# Reading a nanobody interface on ArsD, one mutant at a time

ArsD is the trans-acting repressor of the arsenical resistance operon, here in a version from Bacilli. The binder is a nanobody, a single antibody domain that meets its target mainly through three loops, the complementarity-determining regions (CDRs). The starting design serves as the first reference.

Target, ArsD: MMKKLELFEPAMCCSTGVCGPSVDEELLMVTSVFENFEGLDSIDASRHNLTSDPDAFVKNPTILKLLQENGNDILPITLLDGKIVKEGSYPTLEEFGKYGEVRFVVQSASSGSCCGGNNGSEGCC

Starting nanobody: QVQLQESGGGLVQAGGSLRLSCAASGSTSSIYAMGWYRQAPGKQRELVAHSNEGNLLIYADSVKGRFTISRDNAKNTVYLQMNSLKPEDTAVYYCNARSGRYHHSGESYWGQGTQVTVSS

In silico complex, binder last:
């Protein structure tokens, strides 16, 4: 049985969590979760945001109703097999693991965490 | 073109341990993810463990706390340490590698599989 995970996100220009020199650790986690789910047969995971995929919001009656009743502040919204499992904030890594029936383990970034090109302010190297 | 060569399978008593290895050769610089799958008789192939370029690892719930995936990027090798083995872990274990991350039509490569048999 394949689970269907859908994440509906507010309007944003940079969903990856890396936008120039800026890093959003929560969006990095979300990006990594969805990249890992892409290769799995047990879960069909998709992300939609108002900037890049507004049609997905209109076509989903559950999402459209929530937006009409609550406004955009209810985003992000997470659906698992069409049922609301989280609203108002992103799921945690533990919650994503529950949805996908897998265990996520974060591998510690040791000496390599301070390596990346930066264009402006203080970078980690 | 990537070739995967698995080793480490065999027969082991319940409660025992095995360590599987998978060495990648060929155009390995294009590989961004490696993992292990297994297929028991009469069942569909299932994920066991997965590692990509990030620091996030995935394990199936059925192996949680018992199996550990690791990679040695210098050797282009992925390992699966299997502890506390149960008869239900009996399966052919397949190594998988994915390439071509820059293209949506990335390729998937599979090893020939190695048999793991856990006797009670």

Residues are numbered sequentially along each chain, not by an antibody scheme.

The site on ArsD combines a helical stretch, S32 to E38, with the neighbouring loop residues G39 and L40 and a strand running from R103 to Q107. L93, E101 and V102 complete it. Greasy side chains such as L40, V102 and F104 lie among polar and acidic ones, including N36, E35 and E38.

In the starting nanobody, CDR2 lines up with the target strand: the backbones of N55, L57 and Y59 hydrogen-bond with those of Q107, V105 and R103. L56 and I58 supply greasy contacts, while R101 in CDR3 forms a salt bridge with target E35. The structures and binding effects described here are all calculated, not measured, and only experiments could confirm them.

## N55R + L56M + Y59D

This CDR2 mutant was predicted to bind more weakly than the starting design, which stayed the reference. Originally, L56 sat against S32, V33, L93, F104 and V106 of the target, and the Y59 ring touched V105. The mutant's modelled pose was too uncertain to show what replaced those contacts. One likely problem is Y59D, which trades an aromatic ring beside a greasy valine for a small charged group. The three substitutions were not separated, so the blame cannot be divided.

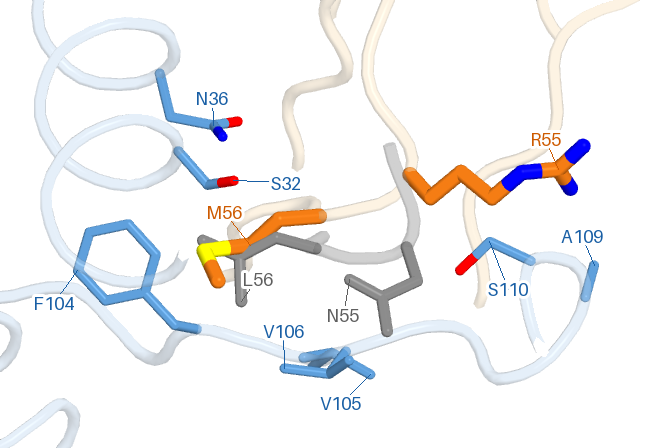
Substitutions N55R and L56M near target residues S32, F104 and V106, with the old side chains in gray, the new ones in orange and the target in blue. Here and below, any dashes link polar atoms that lie close in one sampled model; the description keeps to bonds found in a majority of the models.

## L57F + Y59G + R101E

The second mutant changed two CDR2 positions and one in CDR3, and was predicted to weaken binding. The reference did not change. L57 had touched Q107 as well as pairing with V105, and R101 had bridged to E35. No reliable pose emerged for the new side chains. R101E probably hurt by placing a negative charge where a positive one had met acidic E35, although the other two substitutions may have contributed.

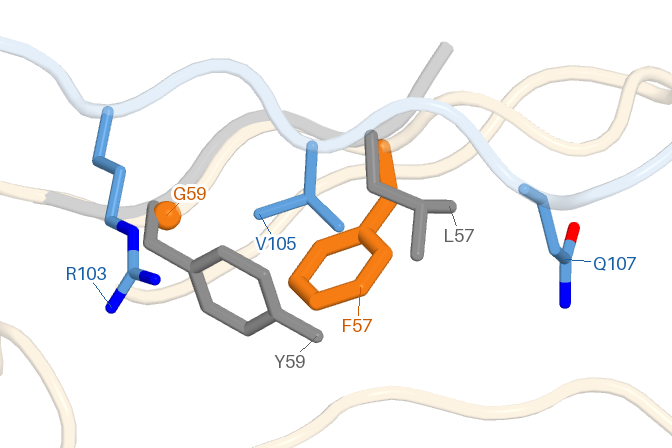
L57F and Y59G, laid onto the earlier design's pose, beside target residues R103, V105 and Q107.

## I58D + Y59Q

Together, these neighbouring CDR2 substitutions were predicted to be harmful, and the starting design remained the reference. I58 had rested on N36, L40, V102 and F104, a largely greasy surface. The model gave no dependable placement for D58 or Q59. A charged aspartate is a poor match for such surroundings, which may explain much of the loss, but Y59Q also removed an aromatic ring.

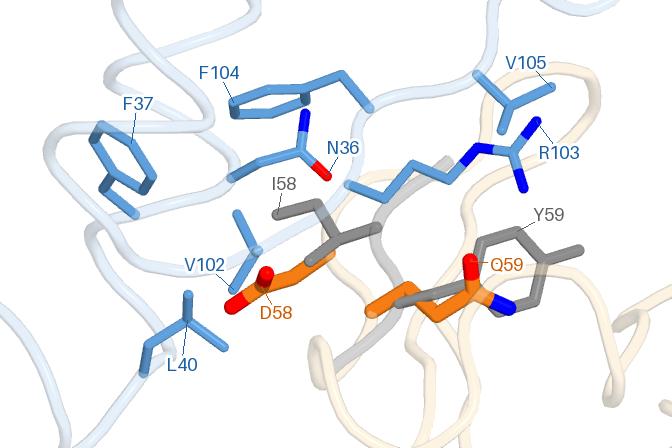
I58D and Y59Q, laid onto the earlier design's pose, near target residues N36, L40, V102 and V105.

## N52D + I58M

This CDR2 pair was predicted to bind far more tightly, and the mutant became the new reference. N52 had made only marginal contact with E35 and N36, whereas D52 formed a hydrogen bond to N36. M58 kept all of I58's contacts and added F37. Nearby, the binder's D61 gained contact with V102, while L56 lost V106. Methionine's longer, flexible side chain probably suits this greasy patch, but the gain belongs to the pair.

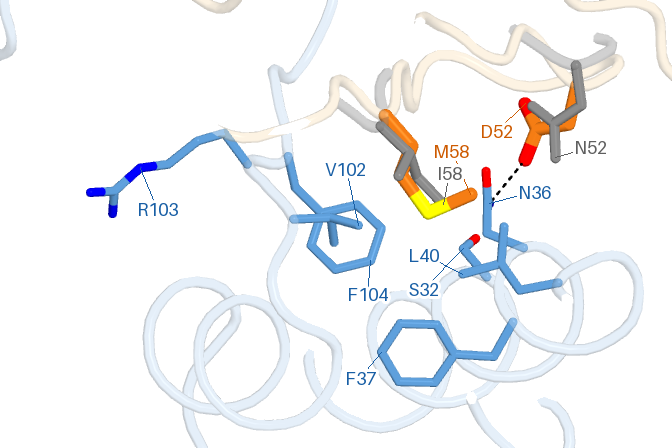
N52D and I58M beside target residues N36, F37, L40, V102 and F104.

## G100R + G106L + S108Q

With these three CDR3 substitutions added, the mutant was expected to show enhanced affinity, and it replaced the reference. None of the original residues had a steady target contact. L106 now rested against E38, and the Q108 side chain hydrogen-bonded to the backbone of G39; R100 still had no settled partner. Elsewhere, Y37 touched L40 and the R98 side chain reached the backbone of E38, while H50 lost its hydrogen bond to N36. Larger side chains probably let CDR3 reach the target better, though no single substitution can claim the credit.

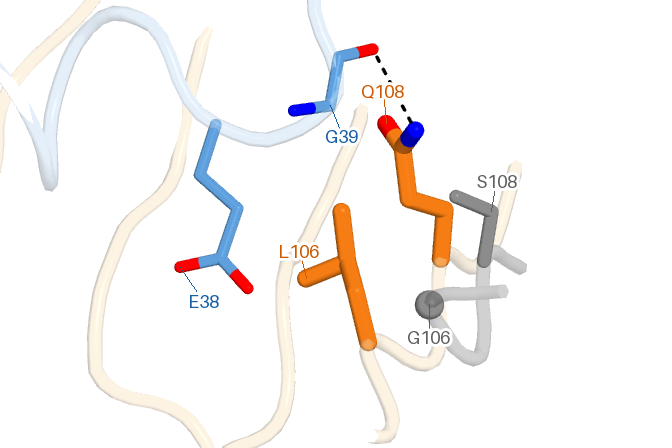
G106L and S108Q beside target residues E38 and G39.

## L57I + Q108E

One substitution in CDR2 and one in CDR3 made up this mutant, which was predicted to bind more weakly. The reference was kept. I57 preserved both the backbone pairing with V105 and the contact with Q107. E108, however, lost the hydrogen bond to G39 and was left with only a glancing contact. K64 also let go of R103. A negative charge at 108 may be unwelcome so near E38, but L57I cannot be cleared of blame.

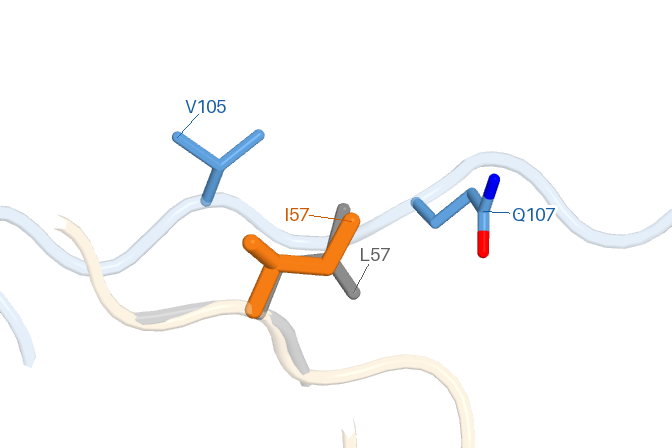
L57I beside target residues V105 and Q107.

## Y32L + L56V + R98F

This mutant, with one substitution in each CDR, was predicted to weaken binding severely, so the reference stood. Y32 had been only a marginal neighbour of E38. L56 had been in contact with S32, L93 and F104, and the R98 side chain had hydrogen-bonded to the backbones of N36 and E38 while touching G39. The new side chains could not be placed with confidence. Phenylalanine cannot replace arginine's hydrogen bonds, a plausible cause of part of the drop.

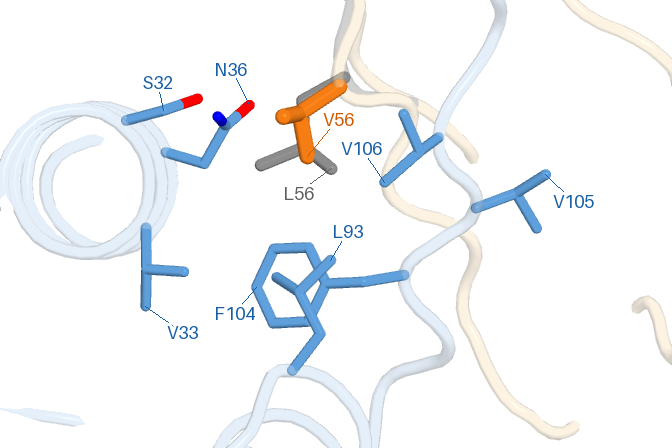
L56V near target residues S32, L93 and F104.

## D52S + M58I

Both of these CDR2 positions had changed earlier; here 58 returned to isoleucine and 52 became serine. The mutant was predicted to be much the weaker binder, and the reference was retained. S52 still hydrogen-bonded to N36, but I58 no longer touched F37. Further away, Y37 lost L40 and Q108 lost its hydrogen bond to G39. Isoleucine's shorter reach probably explains the missing F37 contact, but not necessarily the full size of the loss.

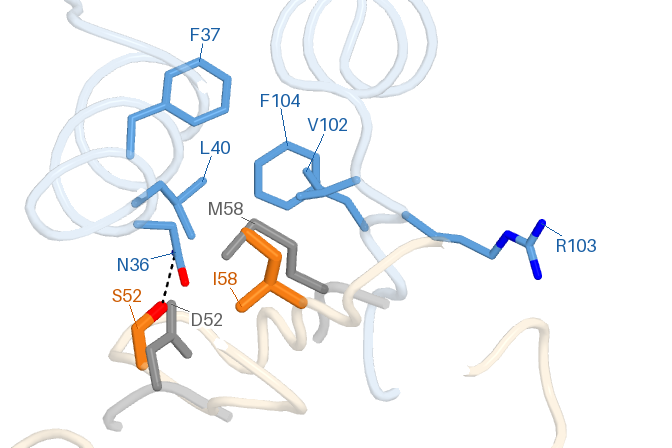
D52S and M58I beside target residues N36, F37, L40, V102 and F104.

## N55Y + L56G

Affinity was expected to fall sharply with this adjacent CDR2 pair, and the reference did not move. N55 had paired with Q107 through its backbone and also used its side chain to hydrogen-bond to the Q107 backbone. L56 had covered S32, L93 and F104. The mutant's pose was too unsure to reveal new contacts. Glycine has no side chain with which to cover that surface, a likely cost, while the share due to tyrosine is unknown.

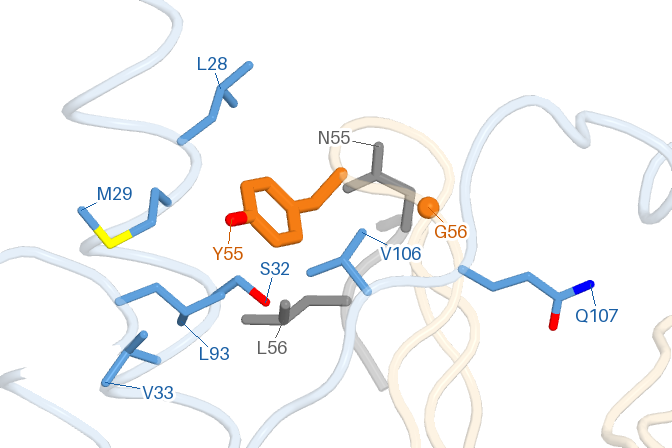
N55Y and L56G near target residues S32, L93, V106 and Q107.

## N55G + R101D

This pairing of a CDR2 and a CDR3 substitution was predicted to be helpful, and the mutant became the reference. G55 kept the backbone pairing with Q107 but gave up the asparagine side chain's contacts. R101 had no steady contact in this reference, and D101 had none either. Meanwhile, L57 gained contact with V105, and the R98 side chain added a hydrogen bond to the backbone of E35. Those gains fit the better prediction, but the contacts do not show which substitution brought them about.

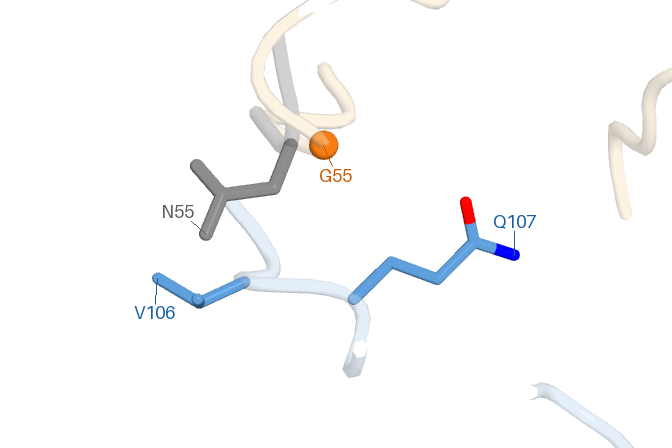
N55G beside target residues V106 and Q107.

## L57P + Y59F

Two CDR2 positions that pair with the target strand were changed here, and binding was predicted to be far weaker. The reference was unchanged. L57 had paired with V105 and touched both V105 and Q107; Y59 had paired with R103 and rested on V105. Neither new residue had a trustworthy placement. Proline is poorly suited to strand-like backbone pairing, so L57P is a reasonable suspect. Y59F keeps the aromatic ring but loses the hydroxyl, and its own effect remains unknown.

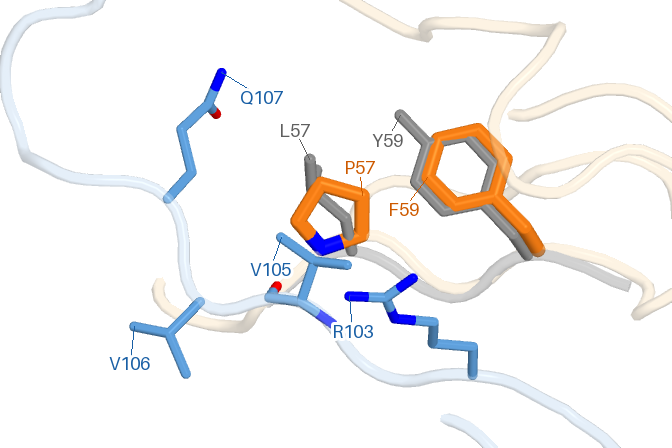
L57P and Y59F, laid onto the earlier design's pose, beside target residues R103, V105 and Q107.

## G55R + R98L

This CDR2 and CDR3 combination was predicted to be strongly harmful, leaving the reference in place. R55 kept the backbone pairing with Q107 and touched A109. L98 rested on G39 but lost arginine's hydrogen bonds to the backbones of E35 and N36. Y32, Y37 and H50 picked up contacts with E38, G39 and N36, while L57 lost V105. The new contacts evidently did not compensate in the prediction, perhaps because leucine cannot hydrogen-bond through its side chain.

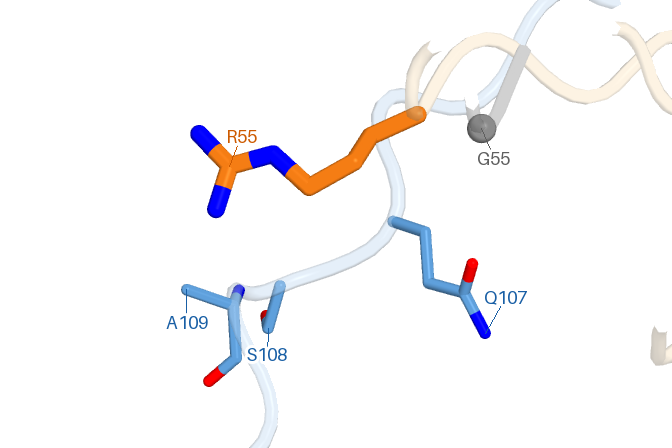
G55R beside target residues Q107, S108 and A109.

## L57M + L106Y

The next mutant, altered in CDR2 and CDR3, was predicted to bind more weakly, and the reference held. M57 reproduced leucine's contacts with V105 and Q107, and Y106 still touched E38. The visible loss was the salt bridge between R100 and E38. The bulkier tyrosine may have disturbed that arrangement, though the contacts alone do not settle it.

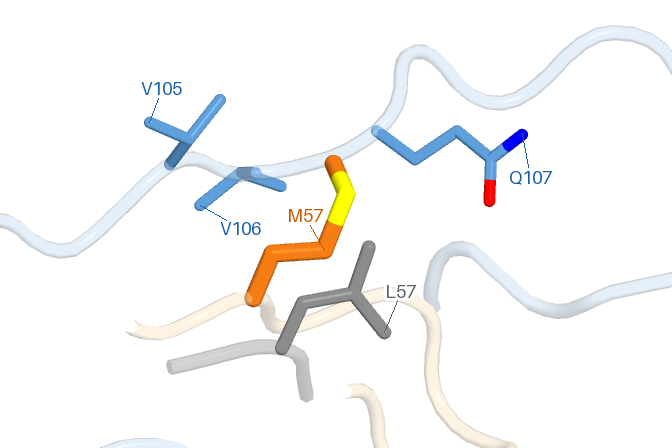
L57M beside target residues V105, V106 and Q107.

## Y32G + D52E + L57F

These three substitutions were together predicted to reduce affinity greatly, and the reference was kept. Y32 had no steady contact to lose. E52 hydrogen-bonded to S32 and N36, but its negative charge lay close to that of E35. F57 kept its backbone pairing and Q107 but lost contact with V105. L56 gained V33, and R98 lost its hydrogen bond to N36. Repulsion between E52 and E35 is one plausible cost among several changes.

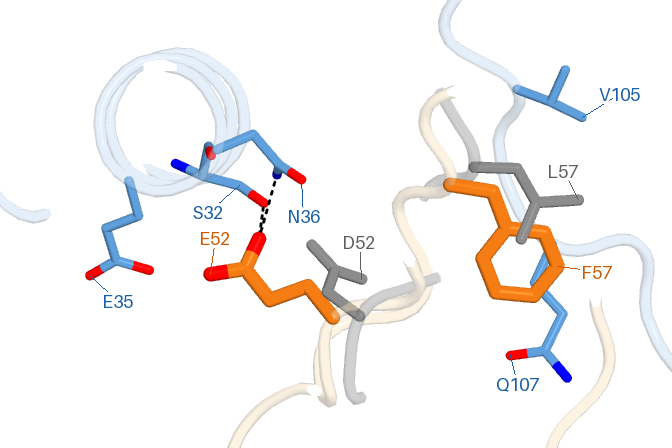
D52E and L57F near target residues S32, E35, N36, V105 and Q107.

## D52T + L57D

This CDR2 pair was predicted to weaken binding, so the reference was not replaced. T52 touched N36 without aspartate's hydrogen bond to it, and its backbone hydrogen-bonded to Q107 instead. D57 kept the backbone pairing and hydrogen-bonded to Q107, but gave up V105. S51 and L56 gained contacts with Q107 and V33. Charged aspartate is probably a poorer partner for V105 than leucine, despite its added polar contact.

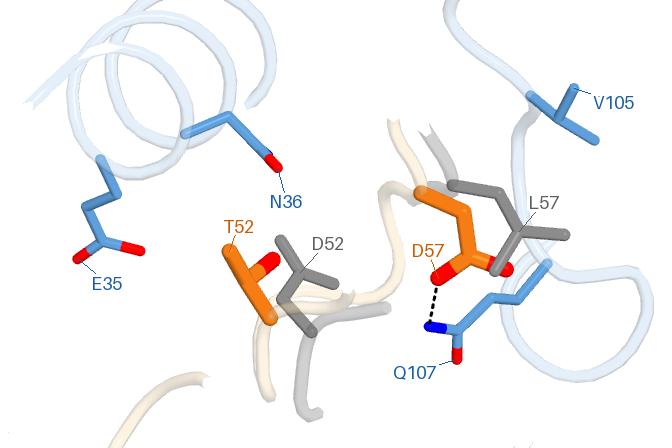
D52T and L57D beside target residues N36, V105 and Q107.

## What this target wants from a binder

The best design overall was the N55G + R101D mutant, which also carries N52D, I58M, G100R, G106L and S108Q. It is predicted to bind far more tightly than the starting nanobody.

Best design: QVQLQESGGGLVQAGGSLRLSCAASGSTSSIYAMGWYRQAPGKQRELVAHSDEGGLLMYADSVKGRFTISRDNAKNTVYLQMNSLKPEDTAVYYCNARSRDYHHSLEQYWGQGTQVTVSS

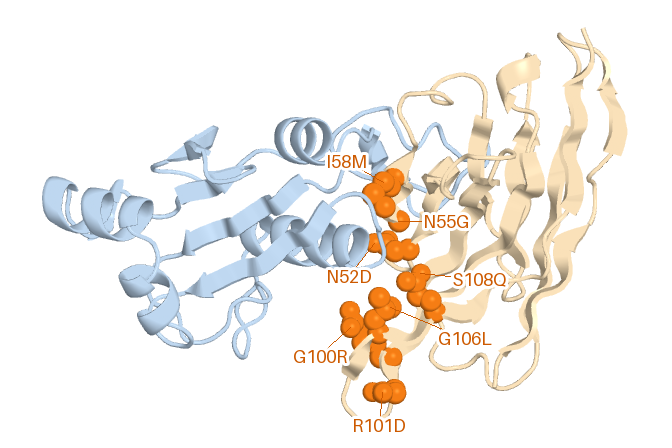
The whole complex, with ArsD in pale blue, the nanobody in pale orange and the side chains that differ from the start shown as orange spheres.

The predictions favor a CDR2 that runs along the R103 to Q107 strand. Leucine at 56 covers S32, L93 and F104, and every replacement tried there came in a weaker mutant. Position 58 favors a long, greasy methionine against F37, L40, V102 and F104; aspartate looks unsuitable. Leucine at 57 and tyrosine at 59 also went unbeaten, although their replacements were always tested alongside other changes. Proline at 57 looks especially risky.

At 52, aspartate is favored for its hydrogen bond to N36. Serine and glutamate kept a bond to N36 yet appeared in much weaker mutants, so that bond is not the whole story. At 55, glycine did well alongside R101D, while arginine and tyrosine appeared only in weaker mutants.

In CDR3, the predictions favor arginine at 98, whose side chain hydrogen-bonds to the target backbone at E35 and N36; both greasy replacements came with large losses. Arginine at 100 can pair with E38, leucine at 106 rests on the same residue, and glutamine at 108 reaches G39. These three arrived together, so their separate worth is unknown. Near E35 and E38, added negative charge deserves caution, but not a blanket ban: D52 and D101 both belong to the best design.